# Antibody Fv mutants against a streptococcal MGA domain protein

The target is the M protein trans-acting positive regulator (MGA) HTH domain protein from Streptococcus ictaluri.

Target sequence: MKIDHLMTKDRSAQYQMMRSLHKVKNGLALKDLMTQLKLSKVTLIKYIDQLNHLFKDKEIVACLSSDEDSLYLEMSTYLSWTSIQSLLLEDSLSYQNE

Starting Fv (each chain numbered sequentially, with H: and L: marking heavy and light residues and target residues unprefixed): VH: DVQLQESGPSLVKPSQTLSLTCSVTGDSISSDSWSWIRKFPGNRLEYMGYVYSSGSTYYNPSLKSRISITRDTSKNQYYLDLNSVTTEDTATYYCANLYNDYWGQGTLVTVSA VL: DIVLTQSPATLSVTPGNSVSLSCRASQSVLDHVHWYQQKSHESPRLLIKYAWYLESGIPSRFRGRGRGTRFRLSINSVETEDFGMYFCQQDFRFPYTFGGGTKLEIK

Predicted structure:
């Protein structure tokens, strides 16, 4: 069973955002993320805000930022992808709805 | 609709403890972060601290020996205690959830002999 | 602590004119600066998240820009309901901090 089947729809999209950003060195264009994930800009900003809030609240050394055109993920070199994955799964299992 | 409402004394004497309650309706304080923020005369805002969903608390270092933030999730309330107040603690105190842009109306607390 | 310095302290403007408010951080906060408005006898209200993004329900005459240490809030064609205090706030590093504010007043 794939891990993303255990997540809410919003968390699954956020997981895919994080996975795509984690794989790249120099960020991703906001419009490319919107196309890939089939999201409006409003929804994308909402997801960015939710993720940054989650990281701060869970004391995860990671953040998302943008420069108008592109979105960037900054993570501690000691933070594993598995930790991010577990975090997103944990919150999803706590909610029936968003 | 979500509402936050501060309650507590409007006048506190120096050296006493300032104690405030934030009552929250329309959303649960068991998730997210719930903050205390104050506005001094002259419009300067200070972020005092917050309680997180885990129950963990985070305090502005300028206040850490004097401040305590607690909650009672069964009453859906969270609290501010600020010890050993001086006249410099005179301010309007807000409870807030900055993630959702929820704010109480604010309560003016005057510290005076 | 990260210090946010707002300028000018007071900005007098005739309704219909445009203004720009400045916020400078003592160290980089990336795009993690948010703008609040506070009118007399009201609680603060969020206008802009992450330097750029207009909060739901905020008029499009408000616009934010910035990254790193320098941030601006612009208001195109100021309306009478826009007068009041404006604060920038950073949540990049705890303790979170506010700027000293800019008072926007009628000329």
């Amino acid at each position: 069973m794939k891990i993303d089947h255990l997540m809410t729809k919003d968390r699954s999209a956020q997981y895919q955002m994080m996975r795509s950003l984690h794989k790249v060195k120099n960020g991703l264009a906001l419009k490319d993320l919107m196309t890939q994930l089939k999201l409006s800009k409003v929804t994308l900003i909402k997801y960015i805000d939710q993720l940054n809030h989650l990281f701060k609240d869970k004391e995860i050394v990671a953040c998302l930022s943008s420069d108008e055109d592109s979105l960037y993920l900054e993570m501690s070199t000691y933070l594993s992808w598995t930790s991010i994955q577990s975090l997103l799964l944990e919150d999803s299992l706590s909610y029936q709805n968003e | 609709d979500v509402q936050l409402q501060e309650s507590g004394p409007s006048l506190v004497k120096p050296s006493q403890t300032l104690s405030l309650t934030c009552s929250v309706t329309g959303d649960s304080i068991s998730s997210d972060s719930w903050s205390w923020i104050r506005k001094f005369p002259g419009n300067r805002l200070e972020y005092m601290g917050y309680v997180y969903s885990s129950g963990s608390t985070y305090y502005n270092p300028s206040l850490k020996s004097r401040i305590s933030i607690t909650r009672d999730t069964s009453k859906n309330q969270y609290y501010l205690d600020l010890n050993s107040v001086t006249t410099e603690d005179t301010a309007t105190y807000y409870c807030a959830n900055l993630y959702n842009d929820y704010w109480g109306q604010g309560t003016l607390v005057t510290v005076s002999a | 602590d990260i210090v946010l310095t707002q300028s000018p302290a007071t900005l007098s403007v005739t309704p219909g004119n445009s203004v720009s408010l400045s916020c400078r951080a003592s160290q980089s906060v990336l795009d993690h600066v948010h703008w609040y408005q506070q009118k007399s006898h009201e609680s603060p209200r969020l206008l802009i998240k992450y330097a750029w993004y207009l909060e739901s329900g905020i008029p499009s005459r408000f616009r934010g820009r910035g990254r790193g240490t320098r941030f601006r809030l612009s208001i195109n064609s100021v309306e009478t309901e826009d007068f009041g205090m404006y604060f920038c706030q950073q949540d990049f590093r705890f303790p979170y901090t506010f700027g000293g504010g800019t008072k926007l007043e009628i000329k």

All structures and effects on binding come from computational prediction, not from measurement.

## CDR-H2, CDR-H3 and CDR-L1

The first mutant, H:Y52F/L:D31R, is predicted to destabilize the complex severely. In the parent, H:Y52 in CDR-H2 rests against D57, while L:D31 in CDR-L1 lies on S65 and hydrogen-bonds to S66 and its backbone. The mutant has no reliable bound structure. Putting a long, positive arginine in place of a short acid is the more drastic change, but its effect cannot be separated from the loss of the tyrosine hydroxyl.

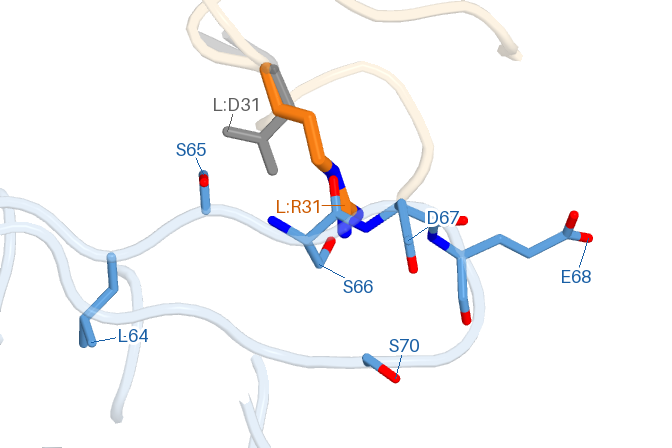
L:D31R overlaid on the parent's pose near target S65, S66 and D67, with the old side chain gray, the new one orange and target residues blue. Throughout, dashed lines are the polar contacts of just the one model drawn; the text goes by what most predictions agree on, which may be fewer bonds.

H:Y99I/L:H32Y is expected to reduce affinity sharply. H:Y99 in CDR-H3 covers the helical residues D49, Q50 and H53, and L:H32 touches N52 and hydrogen-bonds to the backbone of L64. The mutant cannot be placed on the target with confidence. Isoleucine may cover too little of the helix, or tyrosine may be too long for the histidine's site.

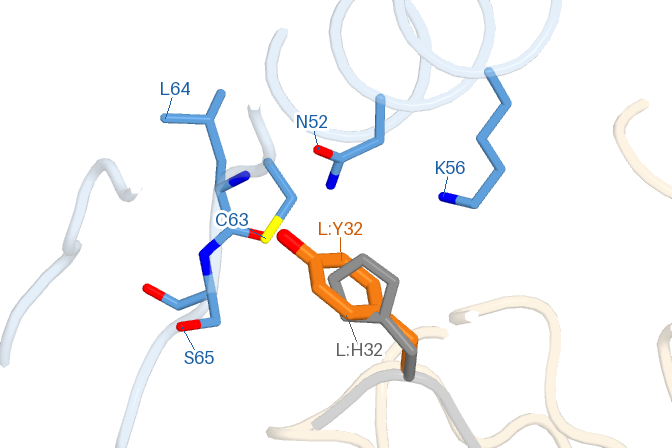
L:H32Y overlaid on the parent's pose beside target N52, K56 and L64.

For H:S56N, the predicted effect is positive. Neither serine nor asparagine makes a persistent target contact from this CDR-H2 position in this comparison, so the contacts do not explain the gain. H:S56N joins the parent.

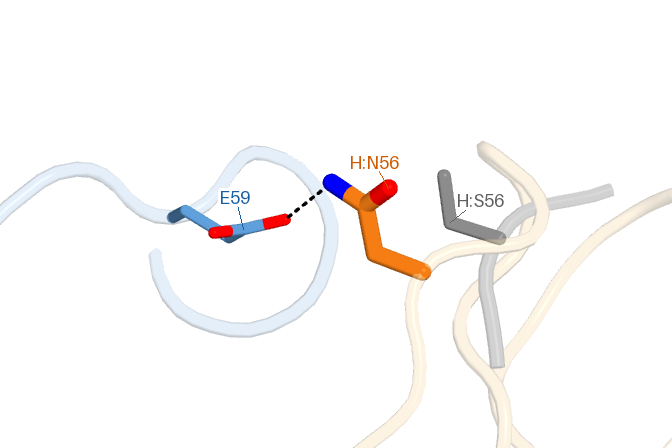
H:S56N with target E59.

L:H32I is predicted to destabilize the complex greatly. Isoleucine lies against C63 and S65 but cannot make the histidine's hydrogen bond to the L64 backbone. L:Y50 and L:W52 pick up contacts, while L:L30 leaves S65 and L:R67 loses its bond to the S66 backbone. The exposed strand seems to need a well-placed polar partner, which hydrophobic packing does not replace.

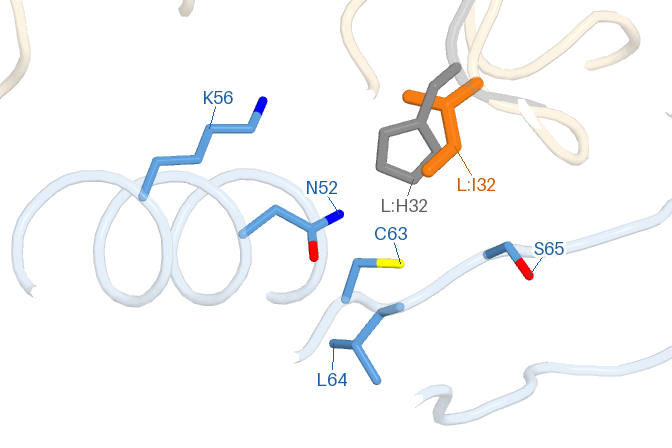
L:H32I among target N52, C63, L64 and S65.

## The light chain across the helix and strand

L:V33L/L:Y53V is expected to enhance affinity. L:33 in CDR-L1 has no lasting target contact with either side chain. In CDR-L2, L:Y53 lies against K41 and I45 and hydrogen-bonds to S66, whereas valine keeps only I45, a suitable hydrophobic partner. New hydrogen bonds link H:S33 to D57 and L:Y50 to N52, although H:D32 also comes near the like-charged D57. The Fv may be settling into a better position, but neither change can be credited alone. Both are carried forward.

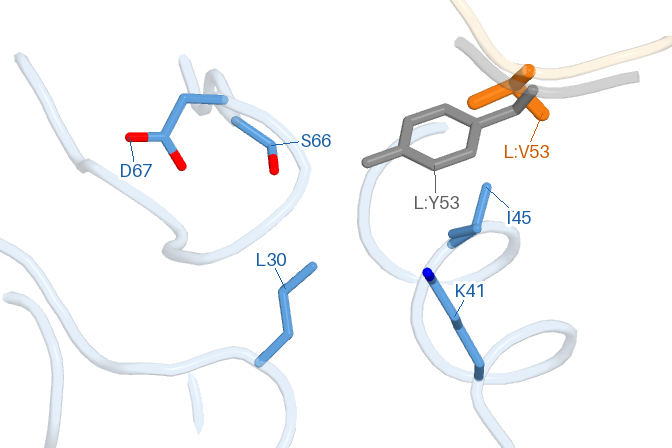
L:Y53V with target K41, I45 and S66.

The predicted effect of L:D31Y is strongly negative. The parent's aspartate sits on S65 and bonds to the S66 backbone, and with tyrosine no dependable binding mode emerges. This change alone is enough to upset the complex, perhaps because a large neutral ring cannot stand in for a compact carboxylate.

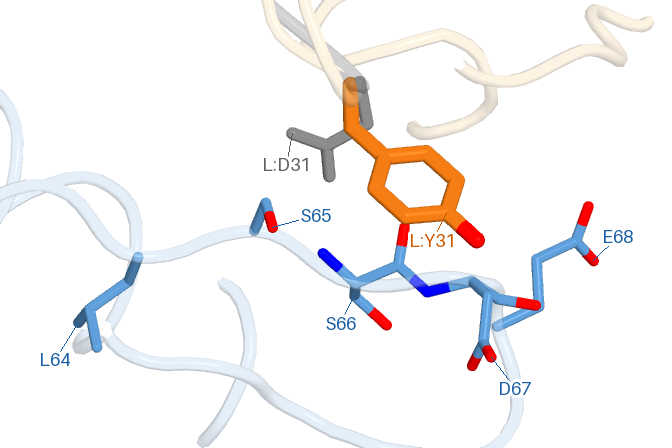
L:D31Y overlaid on the parent's pose along target L64 to E68.

H:S33D/L:L30I is expected to reduce affinity substantially. H:S33 in CDR-H1 hydrogen-bonds to D57, but aspartate only grazes H53 and K56. In CDR-L1, L:I30 keeps the leucine's contact with S65. H:Y58 gains a bond to E59 and L:R67 reaches Y72, while the H:S53 backbone bond to D57 and the L:D91 contact with K56 disappear. A longer, acidic side chain facing D57 is a plausible cause, though the two changes are not separated.

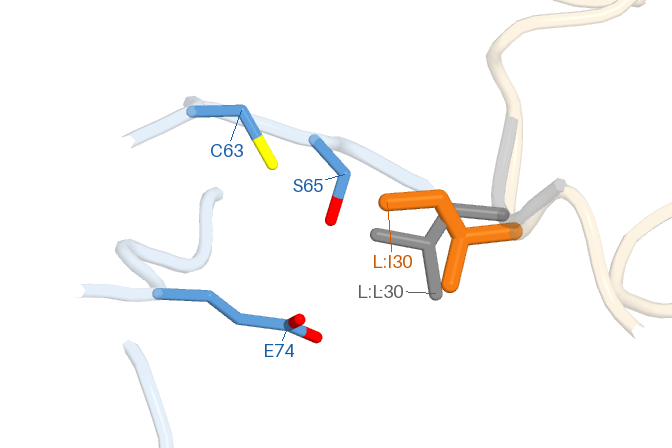
L:L30I near target C63, S65 and E74.

L:H32N/L:Y50D is predicted to destabilize the complex heavily. In this parent, L:H32 hydrogen-bonds to K56 and the L64 backbone, while L:Y50 in CDR-L2 lies on D49 and bonds to both D49 and N52. The mutant yields no trustworthy arrangement. Asparagine is polar but may not match the histidine's reach, and aspartate would bring a negative charge toward D49.

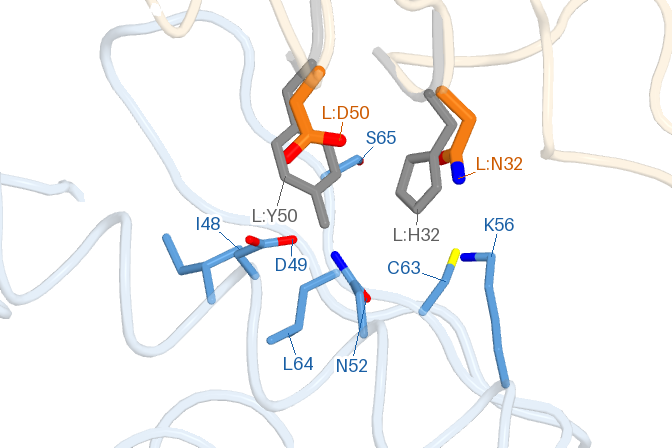
L:H32N and L:Y50D overlaid on the parent's pose by target D49, N52, K56 and L64.

L:D31N is expected to reduce affinity by a wide margin. Asparagine preserves both the S65 contact and the bond to the S66 backbone, so the local contacts do not explain the loss. Farther away, L:W52 and L:R67 gain contacts and H:D32 moves away from D57, but the H:S33–D57 and L:Y50–N52 bonds break. Since the two side chains are almost the same shape, the charge or hydrogen-bond geometry of the carboxylate probably matters.

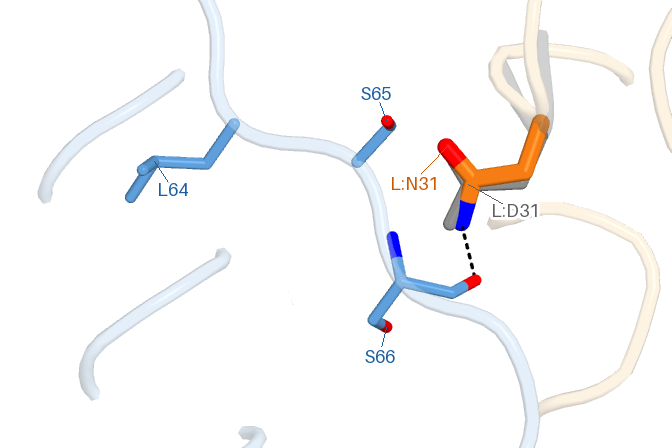
L:D31N beside target L64, S65 and S66.

## Around target D49, D57 and S65

For H:S33N/L:K49I, the predicted effect is negative and large. The serine's hydrogen bond to D57 dwindles to a marginal contact with asparagine. The framework residue L:K49 forms a salt bridge with D49, which isoleucine cannot do, and it hardly reaches that residue. L:Y96 gains a contact with K56, but two acidic target residues have each lost a polar partner, and either loss could be responsible.

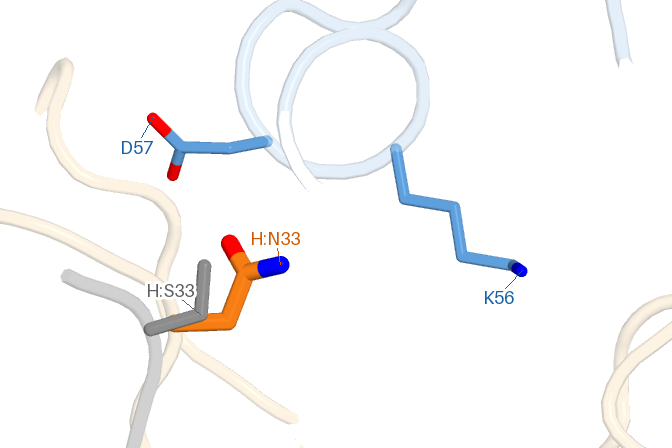
H:S33N next to target K56 and D57.

L:L30Y is predicted to destabilize the complex. Leucine rests on S65, whereas the longer tyrosine lies against E74. Hydrogen bonds from H:N56 to E59, which this parent makes, and from L:Y50 to N52 are lost. The ring may nudge the Fv out of its preferred position.

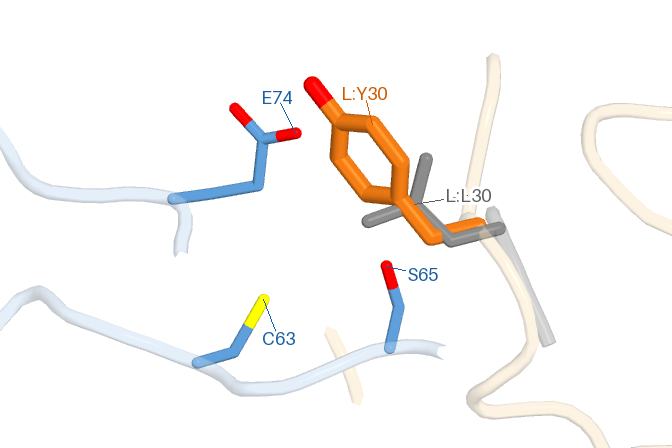
L:L30Y with target C63, S65 and E74.

H:S54G/H:Y99V is expected to reduce affinity markedly. H:S54 in CDR-H2 only brushes E59, and glycine makes no consistent contact. H:Y99 spans D49 and H53, but valine reaches H53 alone. L:W52 gains a contact with target L30, while H:Y52 leaves E59 and H:S53 loses its side-chain and backbone bonds to D57. Poorer coverage of the helix and a more flexible CDR-H2 could both contribute.

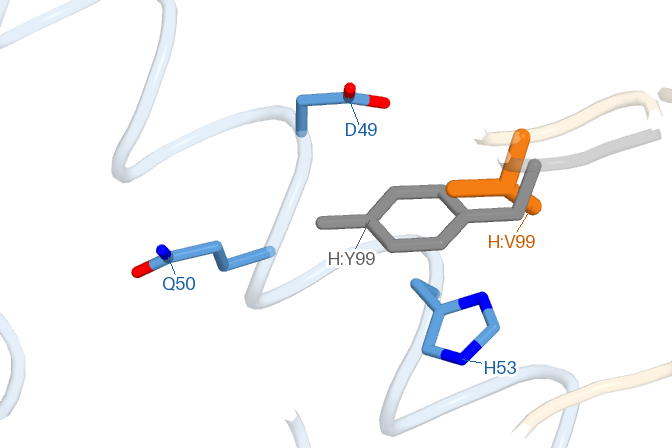
H:Y99V facing target D49, Q50 and H53.

## The heavy-chain loops with CDR-L1, L2 and L3

H:T57I/L:F94L is predicted to stabilize the complex. Neither H:57 in CDR-H2 nor L:94 in CDR-L3 holds a steady target contact before or after the change. The contacts give no explanation, though an indirect effect on loop shape is possible. The pair enters the parent together.

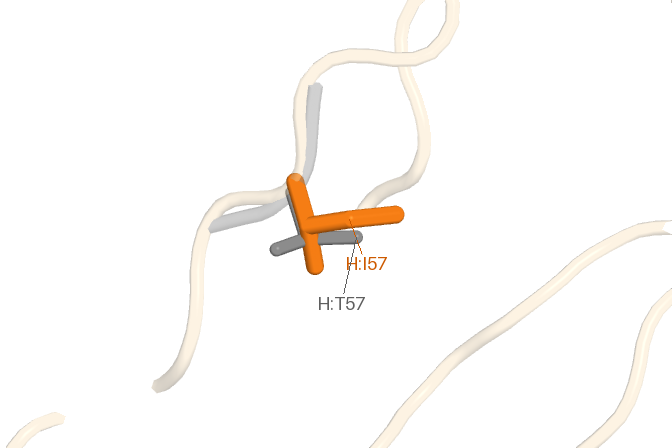
H:T57I, with no target residue near enough to be drawn.

The predicted effect of H:S53N/L:D31H is severely negative. H:S53 in CDR-H2 hydrogen-bonds to D57 and K58, with a further bond from its backbone to D57. L:D31 lies against S65 and S66 and bonds to the S66 backbone. No convincing complex forms with the mutant. Histidine, like the other replacements at L:31, lacks the carboxylate, so this result says little about H:S53N by itself.

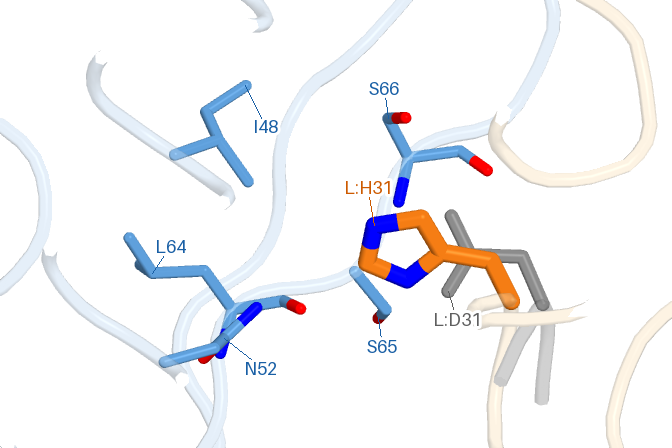
L:D31H near target L64, S65 and S66.

H:Y99F/L:Y50D is expected to reduce affinity greatly. The parent's tyrosines both touch D49, with H:Y99 also on H53 and L:Y50 hydrogen-bonded to D49 and N52. The mutant's position on the target is uncertain. Phenylalanine keeps the ring, whereas aspartate removes one and may repel D49. Both mutants carrying L:Y50D fare badly, which casts suspicion on it without isolating it.

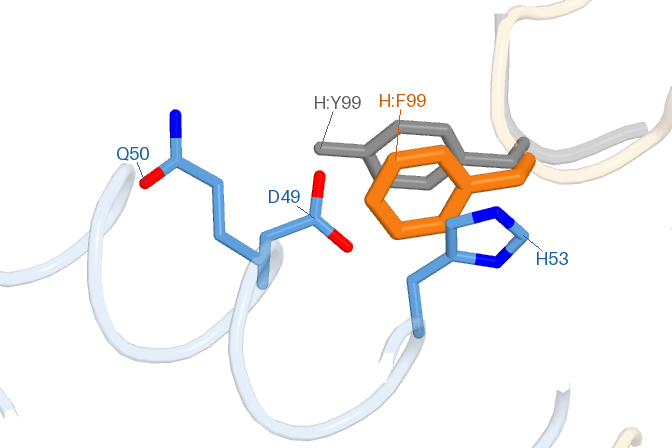
H:Y99F overlaid on the parent's pose against target D49, Q50 and H53.

H:S33Y is predicted to destabilize the complex strongly. Where serine bonds to D57, tyrosine lies against H53, K56 and D57 and bonds to the backbone of the latter two. L:D91 also gains a salt bridge and a backbone hydrogen bond with K56. However, H:Y52 leaves E59, and H:S53 loses its bonds to D57. All three replacements at H:33 are larger than serine, suggesting that bulk here disturbs the fit around D57, even when it adds contacts.

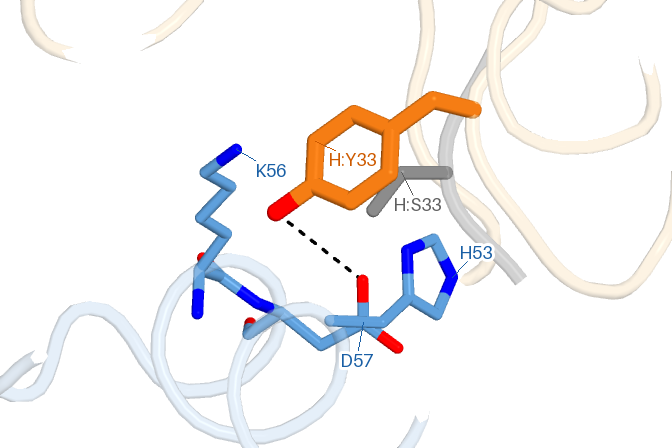
H:S33Y against target H53, K56 and D57.

## The assembled interface

The best design combines H:S56N/H:T57I/L:V33L/L:Y53V/L:F94L. It is expected to bind far more strongly than the starting Fv, and its interface is predicted with confidence.

Best design: VH: DVQLQESGPSLVKPSQTLSLTCSVTGDSISSDSWSWIRKFPGNRLEYMGYVYSSGNIYYNPSLKSRISITRDTSKNQYYLDLNSVTTEDTATYYCANLYNDYWGQGTLVTVSA VL: DIVLTQSPATLSVTPGNSVSLSCRASQSVLDHLHWYQQKSHESPRLLIKYAWVLESGIPSRFRGRGRGTRFRLSINSVETEDFGMYFCQQDFRLPYTFGGGTKLEIK

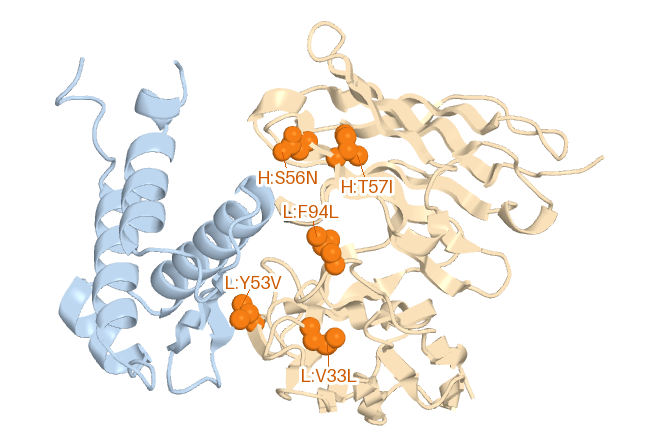
The whole final complex, with the target pale blue, the binder pale orange and side chains that differ from the start as orange spheres.

Along the target's L64–S66 strand, the predictions favor precisely placed polar groups. Aspartate at L:31 and histidine at L:32 bond to the backbone and have the clearest support from single changes. L:R67 adds bonds to S65 and S66, and leucine is preferred to tyrosine at L:30.

On the helix, the favored design surrounds D49 with a positive charge at L:49 and tyrosines at L:50 and H:99, although these positions were only changed in pairs. L:W52 and the small hydrophobic L:V53 cover I45. Around D57–E59, the predictions favor compact hydrogen-bonding side chains, namely serine at H:33 and H:53 and asparagine at H:56, with H:Y52 packed alongside.

The predictions argue against replacing the L:31 carboxylate, enlarging H:33, or facing D49 and D57 with new acids. The predicted gains come from mutants that change peripheral positions and leave these central polar contacts in place.